A binder for this site on a DUF5655 domain-containing protein from Micrococcales has two kinds of chemistry to deal with: strands that expose aromatic and aliphatic side chains, and surrounding loops rich in positive charge.

Target sequence: MTDEQRAWTVDDHLRDADPAHVELWRQVVALVEACGPVEVHAHKTTVTFAGTRRGFAGARPTRHGVDGFLDLQREVGPDPRIVHVSPYTKRLFVHRFRITSAADLDDEFAGWVREAYAVGAGAHLS

The starting minibinder, 85 residues long: SVDYSNWSAEELREEIEELEEAIEELDRESNEAQEAYGDFMFGENGDDKEIEEFLRSAADKIDDQLAELFKELEGAEDQLRRLEQ

The predicted pose of the binder on its target:
């Protein structure tokens, strides 16, 4: 690991954030980790989650709550938690989300996380 | 895609190794493209449609190449499994 890769840490995103939003972020991470093994990577802009083949999601606490993204094989919504959907490749759409309360982390959201986890394992390639 | 039905087990093993190496290289390129897109999306110029299209096009090309190699790998693995059962 290069010094540049170790310049950013998860704590860089958490230490100055609202504790309630950090707790919400931890709940998002718990949904991600519930899908199976993941690698957690800290970047300048956010914290990302990778499966066996590629990254599939990211999340960070912000003043609004938790902002993040999910790489999905379809467009979901409309839904107030989905701020924007960007076509990325023929097989993938990047969904930017904003979570403002624990109620937003329902079974439907967990299902989207599981779909993104499958992309992390390469489901979009078959 | 490649028709592996007349390939020997030895040929299939060599092909699988070559496909796995090519897939590893394209996986690295895909991750680099993904990081570049993330930097763009969350950066100051995240609304520039020309930059977005350039990054998307590069990622899409790599994604198509990966999908084809993965399909070929599955085909070779399936044929090898049939020969060895």
């Amino acid at each position: 690991m290069t010094d540049e890769q170790r310049a950013w840490t998860v704590d860089d995103h958490l230490r100055d954030a609202d504790p309630a939003h950090v707790e919400l972020w931890r709940q998002v991470v718990a949904l991600v980790e519930a899908c199976g093994p993941v690698e957690v990577h800290a970047h300048k802009t956010t914290v990302t989650f990778a499966g066996t083949r590629r990254g599939f999601a990211g999340a960070r606490p912000t003043r609004h709550g938790v902002d993040g993204f999910l790489d999905l094989q379809r467009e979901v919504g409309p839904d107030p938690r989905i701020v924007h959907v960007s076509p990325y490749t023929k097989r993938l759409f990047v969904h930017r989300f904003r979570i403002t309360s624990a109620a937003d982390l329902d079974d439907e959201f967990a299902g989207w996380v599981r779909e993104a986890y499958a992309v992390g394992a390469g489901a979009h390639l078959s | 895609s490649v028709d592996y039905s007349n390939w020997s087990a030895e040929e299939l093993r060599e092909e699988i190794e070559e496909l796995e190496e090519a897939i590893e290289e394209l996986d690295r390129e895909s991750n680099e493209a993904q990081e570049a897109y993330g930097d763009f999306m969350f950066g100051e110029n995240g609304d520039d449609k020309e930059i977005e299209e350039f990054l998307r096009s590069a990622a899409d090309k790599i994604d198509d190449q990966l999908a084809e190699l993965f399909k070929e790998l599955e085909g070779a693995e399936d044929q090898l499994r049939r020969l060895e059962q």

The binder presents two helices. Helix 1 lays Tyr37, Met41 and Phe42 across the target's Phe69, Tyr88, Val94 and Arg96, while helix 2 offers Asp60, Asp63 and Asp64 to the target's Lys90 and Arg91. All structures and effects here come from predicting and scoring the complex, not from measurement. Each variant is built on the incumbent, the best design so far, and compared with it.

## Variant 1

Q34W/F42R scores far below the starting design, and no reliable binding pose emerges. Binder Gln34 had hydrogen-bonded to target Gly55 and Asp71, and Phe42 had rested against target Thr45, Phe69 and Arg96. Tryptophan may be too bulky, or the new arginine may repel Arg96.

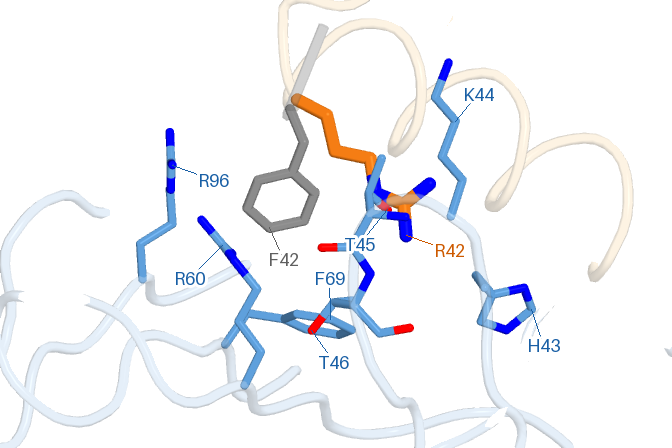
F42R, laid onto the earlier pose near target Thr45, Phe69 and Arg96, with the old side chain gray, the new one orange and target residues blue. In every panel, a dashed line is a polar contact in that particular model; only those that persist from model to model count as bonds in the text.

## Variant 2

R56E/D60M is expected to reduce affinity. Both new side chains still touch the target, but hydrogen bonds to the backbone of its Pro87 and Lys90 disappear, as does the salt bridge from position 60 to Lys90. Packing apparently does not make up for these polar contacts.

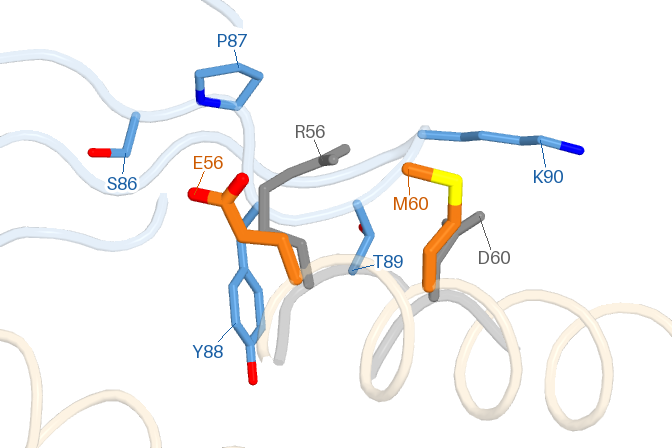
R56E and D60M beside target Pro87, Tyr88, Thr89 and Lys90.

## Variant 3

With I23E/D63Y the modelled interface deteriorates sharply, leaving the binder's placement uncertain. Binder Ile23 only grazed target Arg53, whereas Asp63 hydrogen-bonded to target Thr89 and paired with Arg91. Losing that carboxylate is the likelier cause.

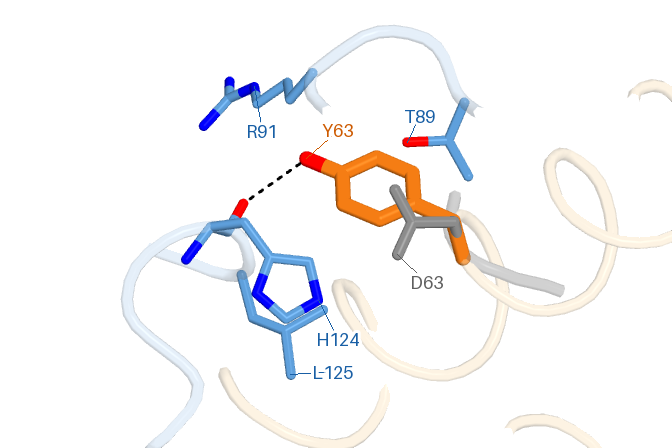
D63Y near target Thr89, Arg91, His124 and Leu125.

## Variant 4

S30D/F70H scores above the starting design and becomes the incumbent. Binder Ser30 had no stable partner, but Asp30 forms a salt bridge with target Arg54, and neighbouring Asn31 gains a hydrogen bond to the backbone of target Arg53. His70 leans on target Leu125 as phenylalanine did, so the new charge pair plausibly matters more, though it is not tested alone.

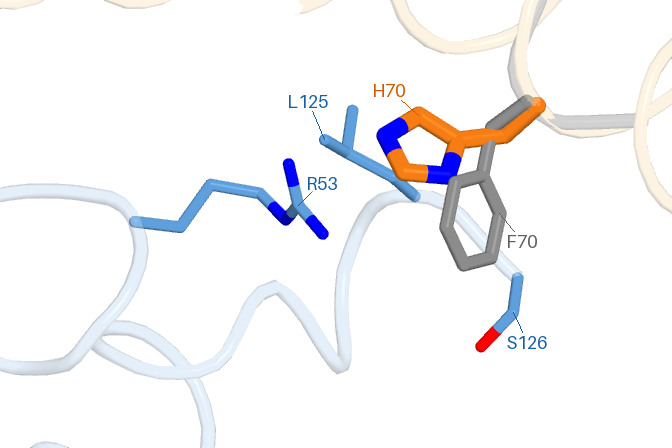
F70H with target Arg53, Leu125 and Ser126.

## Variant 5

D60N/L66F is expected to reduce affinity greatly, and the complex cannot be placed with confidence. Asparagine lacks the charge that paired binder Asp60 with target Lys90, while phenylalanine may crowd the spot where Leu66 met target Leu125. Their effects cannot be separated.

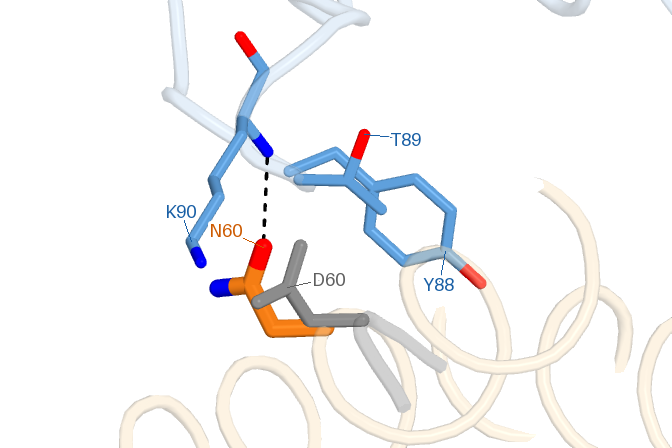
D60N beside target Tyr88, Thr89 and Lys90.

## Variant 6

I23V/A33D scores far below the incumbent. The contacts explain little: both positions merely brush the target before and after, although binder Asp27 stops packing against target Arg53. Aspartate is a poorer helix former than alanine and might unsettle helix 1.

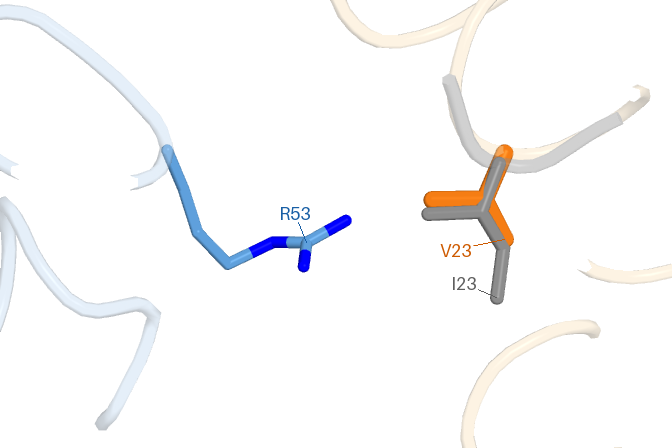
I23V near target Arg53.

## Variant 7

D60S/D63E leaves predicted affinity about the same, and the incumbent stays. Binder Ser60 gives up the salt bridge and hydrogen bond to target Lys90. The longer Glu63 keeps the bonds to target Thr89 and Arg91 and adds packing against Arg91 and His124, so a gain may offset a loss.

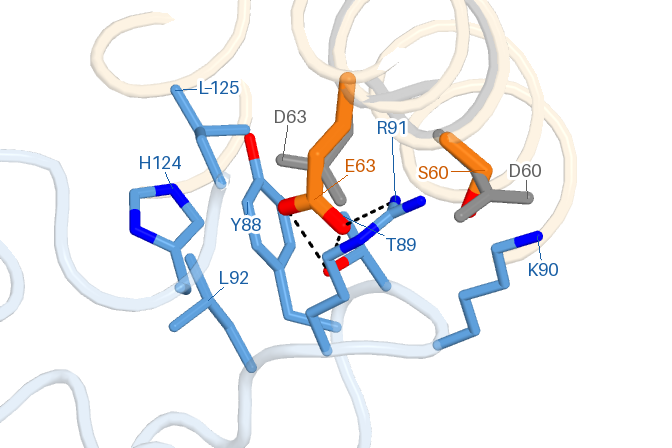
D60S and D63E among target Thr89, Lys90, Arg91 and His124.

## Variant 8

The modelled interface deteriorates with D27Y/R56H. Binder Tyr27 touches target Arg53 and Leu125 but cannot keep aspartate's salt bridge to Arg53. His56 still hydrogen-bonds to the target backbone, while Gln34 loses its bond to target Asp71. Either polar loss could contribute.

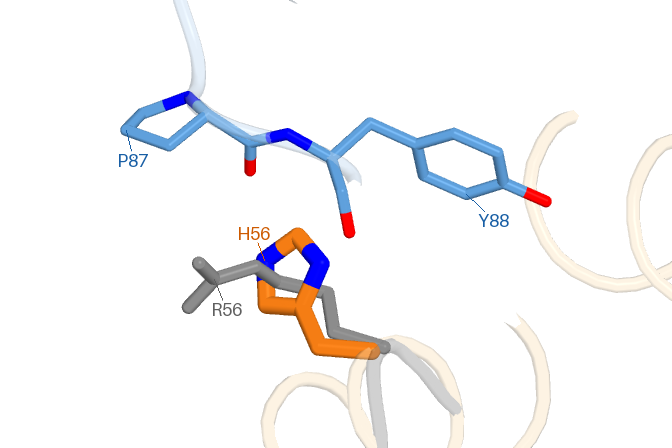
R56H beside target Pro87 and Tyr88.

## Variant 9

Q34H/R56T is expected to enhance affinity, and both mutations are carried forward. Binder His34 keeps a hydrogen bond to target Asp71, extends its packing to Phe69, Asp71 and Tyr88, and trades the bond to Gly55 for one from its own backbone to Tyr88. A compact polar ring seems suited to this partly aromatic, partly acidic surface. Binder Thr56 retains contact with Tyr88 but lets go of target Pro87, and binder Asp39 gains a hydrogen bond to target Thr45.

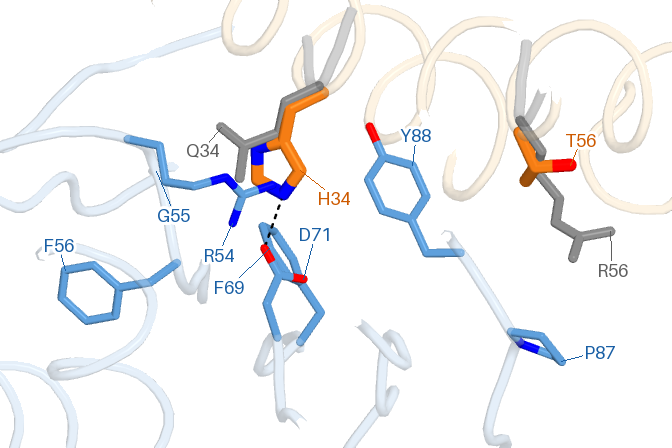
Q34H and R56T with target Gly55, Phe69, Asp71, Pro87 and Tyr88.

## Variant 10

A59V/D63K scores far below the new incumbent and yields no trustworthy pose. Lysine puts a positive charge where binder Asp63 paired with target Arg91, which suggests repulsion. Branched valine may also fit poorly where alanine lay against target Tyr88.

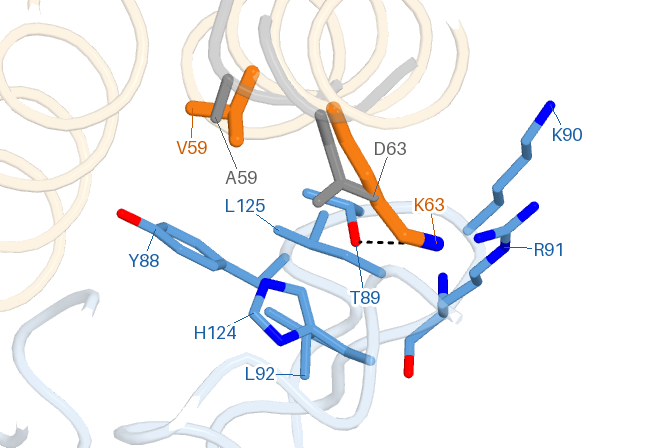
A59V and D63K near target Tyr88, Thr89 and Arg91.

## Variant 11

For D30E/F42E, affinity is expected to fall. Binder Glu30 preserves the salt bridge to target Arg54, but Asn31 loses its bond to the backbone of target Arg53. Glu42 pairs with target Arg60 and Arg96 while surrendering the ring's packing against Thr46, Phe69 and Arg96. The cost could lie at either position.

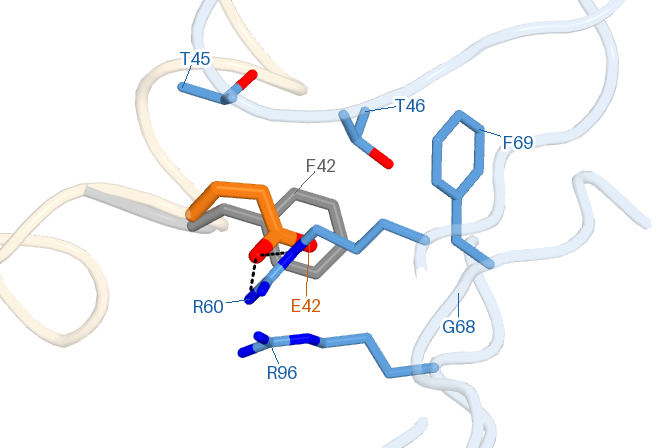
F42E among target Thr45, Arg60, Phe69 and Arg96.

## Variant 12

F42I/D63E scores level with the incumbent and is not kept. Binder Ile42 reaches only target Thr45 and Thr46, leaving Phe69 and Arg96, while Glu63 again adds packing with target Arg91 and His124. Either the changes cancel, or the aromatic ring matters less than its contacts suggest.

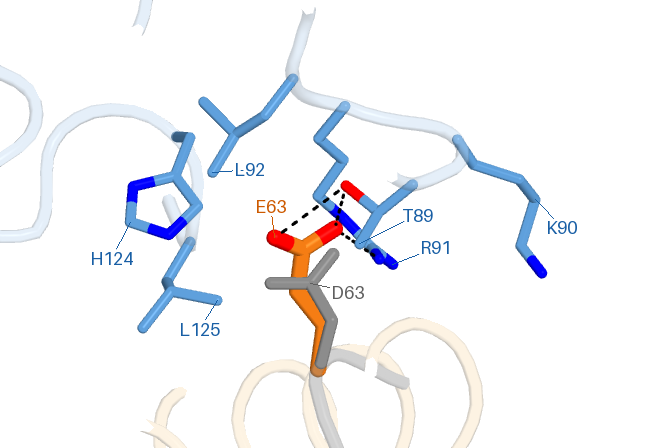
D63E beside target Thr89, Arg91 and His124.

## Variant 13

Under N31P/F42S the modelled interface deteriorates severely, with no dependable pose left. Binder Asn31 had hydrogen-bonded to the backbone of target Arg53 and Gly55; proline cannot do so and probably distorts helix 1. Serine also removes most of the packing surface at position 42.

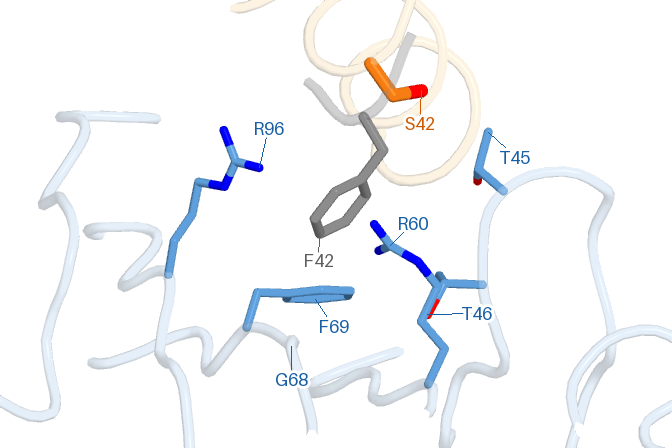
F42S, laid onto the earlier pose near target Thr45, Phe69 and Arg96.

## Variant 14

F42E/D64R scores below the incumbent. Binder Glu42 again exchanges packing for salt bridges, and Met41 slips off target Phe69 and Val94. Binder Asp64 had paired with target Lys90 and Arg91, whereas arginine brings a like charge close to Lys90, probably at a cost.

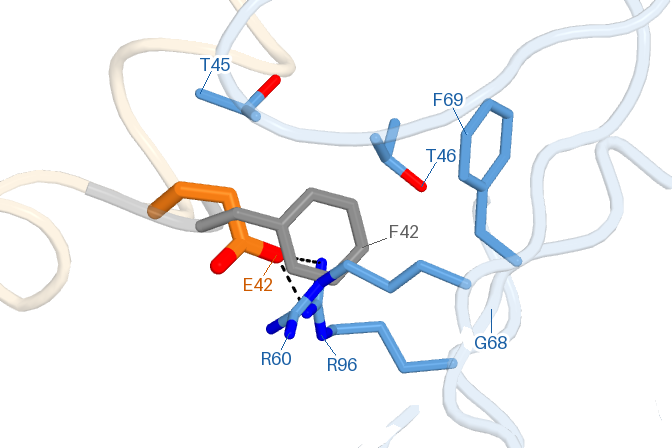
F42E with target Thr45, Arg60, Phe69 and Arg96.

## Variant 15

With I23M/G38I the modelled interface improves, giving a new incumbent. Binder Gly38 hardly touched target Thr45, but isoleucine reaches target Phe69. Met23 only skims target Arg53 and Leu125, so added hydrophobic burial at 38, perhaps with a steadier helix, is the likelier explanation. The gain comes despite binder Asp27 losing packing with Arg53, and Glu35 a hydrogen bond to target His43.

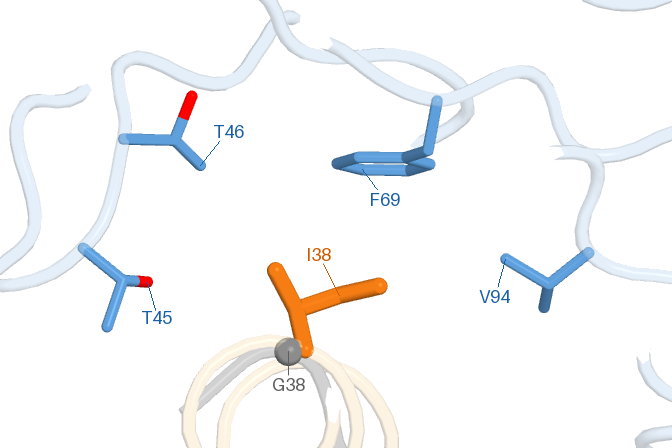
G38I among target Thr45, Thr46, Phe69 and Val94.

## Variant 16

D30E/A67V makes no appreciable difference to predicted affinity and is set aside. Either acid at binder position 30 pairs with target Arg54. Val67 makes fuller contact with target Arg91 and Leu125 than alanine did, without evident net benefit.

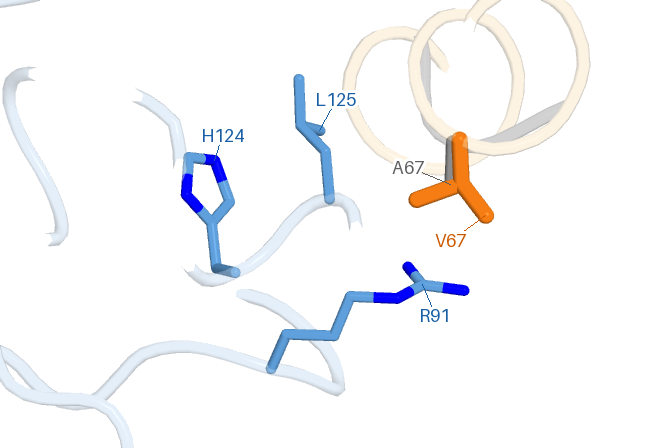
A67V near target Arg91, His124 and Leu125.

## Variant 17

D27P/D39E is expected to reduce affinity. Binder Glu39 reproduces aspartate's contacts with target Thr45, so suspicion falls on Pro27, which forfeits the salt bridge to target Arg53 and may bend the helix.

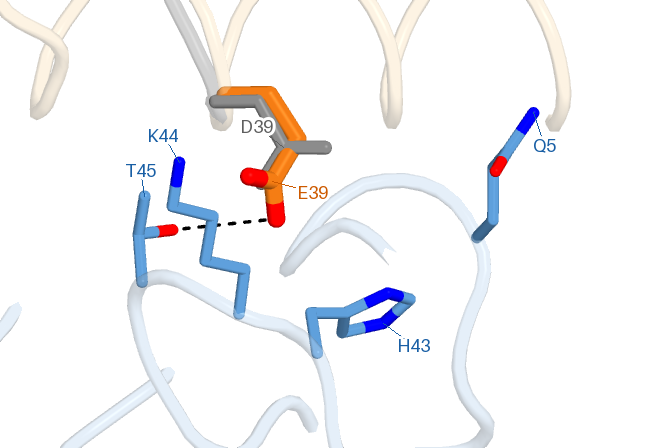
D39E beside target His43, Lys44 and Thr45.

## Variant 18

E35D/F42E scores about the same as the incumbent, which stays. The shorter binder Asp35 largely withdraws from target His43, and Glu42 once more swaps broad packing for salt bridges to target Arg60 and Arg96. Both earlier F42E variants lost ground. Binder Ile38 now covers target Phe69 and may make the ring dispensable, although the accompanying mutations also differ.

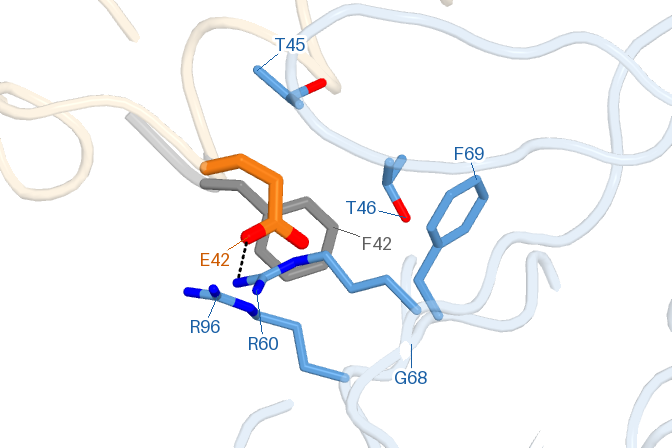
F42E near target Thr45, Arg60, Phe69 and Arg96.

## Variant 19

Y37F/I38V leaves the modelled interface about as good as before and is not adopted. Binder Phe37 keeps contact with target Tyr88 and Val94 and adds Ser86, Val38 still reaches target Phe69, and the backbone of Met41 gains a hydrogen bond to target Arg96. Neither the tyrosine hydroxyl nor isoleucine's extra carbon appears essential.

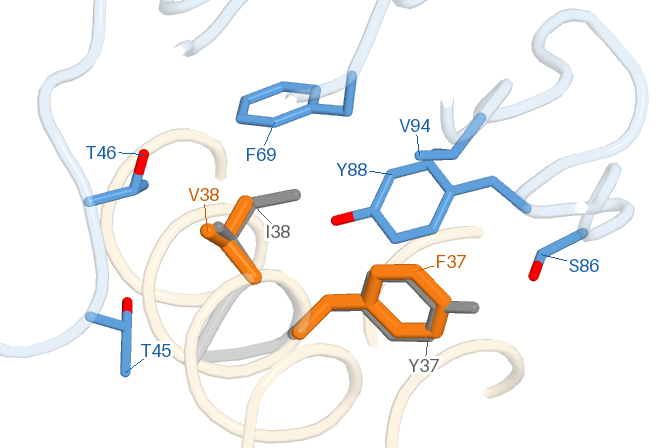
Y37F and I38V with target Phe69, Ser86, Tyr88 and Val94.

## What the target wants

The best design is variant 15, which carries I23M/S30D/Q34H/G38I/R56T/F70H. It scores far above the start, and its interface is predicted with confidence.

Its sequence: SVDYSNWSAEELREEIEELEEAMEELDREDNEAHEAYIDFMFGENGDDKEIEEFLTSAADKIDDQLAELHKELEGAEDQLRRLEQ

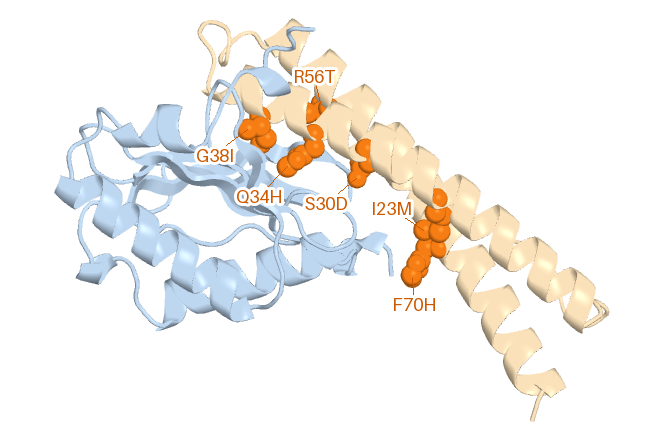
The whole final complex, with the target pale blue, the binder pale orange and side chains that differ from the start as orange spheres.

Because mutations came in pairs, preferences at single positions are inferences. At the centre, the predictions favor covering the target's Phe69, Tyr88 and Val94 with helix 1: a compact polar ring at binder position 34 that also bonds to target Asp71, an aromatic at 37, a branched aliphatic at 38, and methionine at 41. Phenylalanine packs broadly at 42, though isoleucine or glutamate can be tolerated in some settings. On helix 2, Thr56 and Ala59 lie against target Tyr88, and Leu66 and His70 against target Leu125.

Around that centre, the predictions favor acids facing the basic loops: binder positions 27 and 30 for target Arg53 and Arg54, and 60, 63 and 64 for target Lys90 and Arg91. Aspartate or glutamate appears to serve at 30 and 63, and serine is tolerated at 60 alongside Glu63. They argue against positive charge at 42, 63 or 64, losing the acid at 27 or 63, and proline within helix 1. More tentatively, they also disfavor aspartate at 33, tryptophan at 34 and extra bulk at 59 or 66.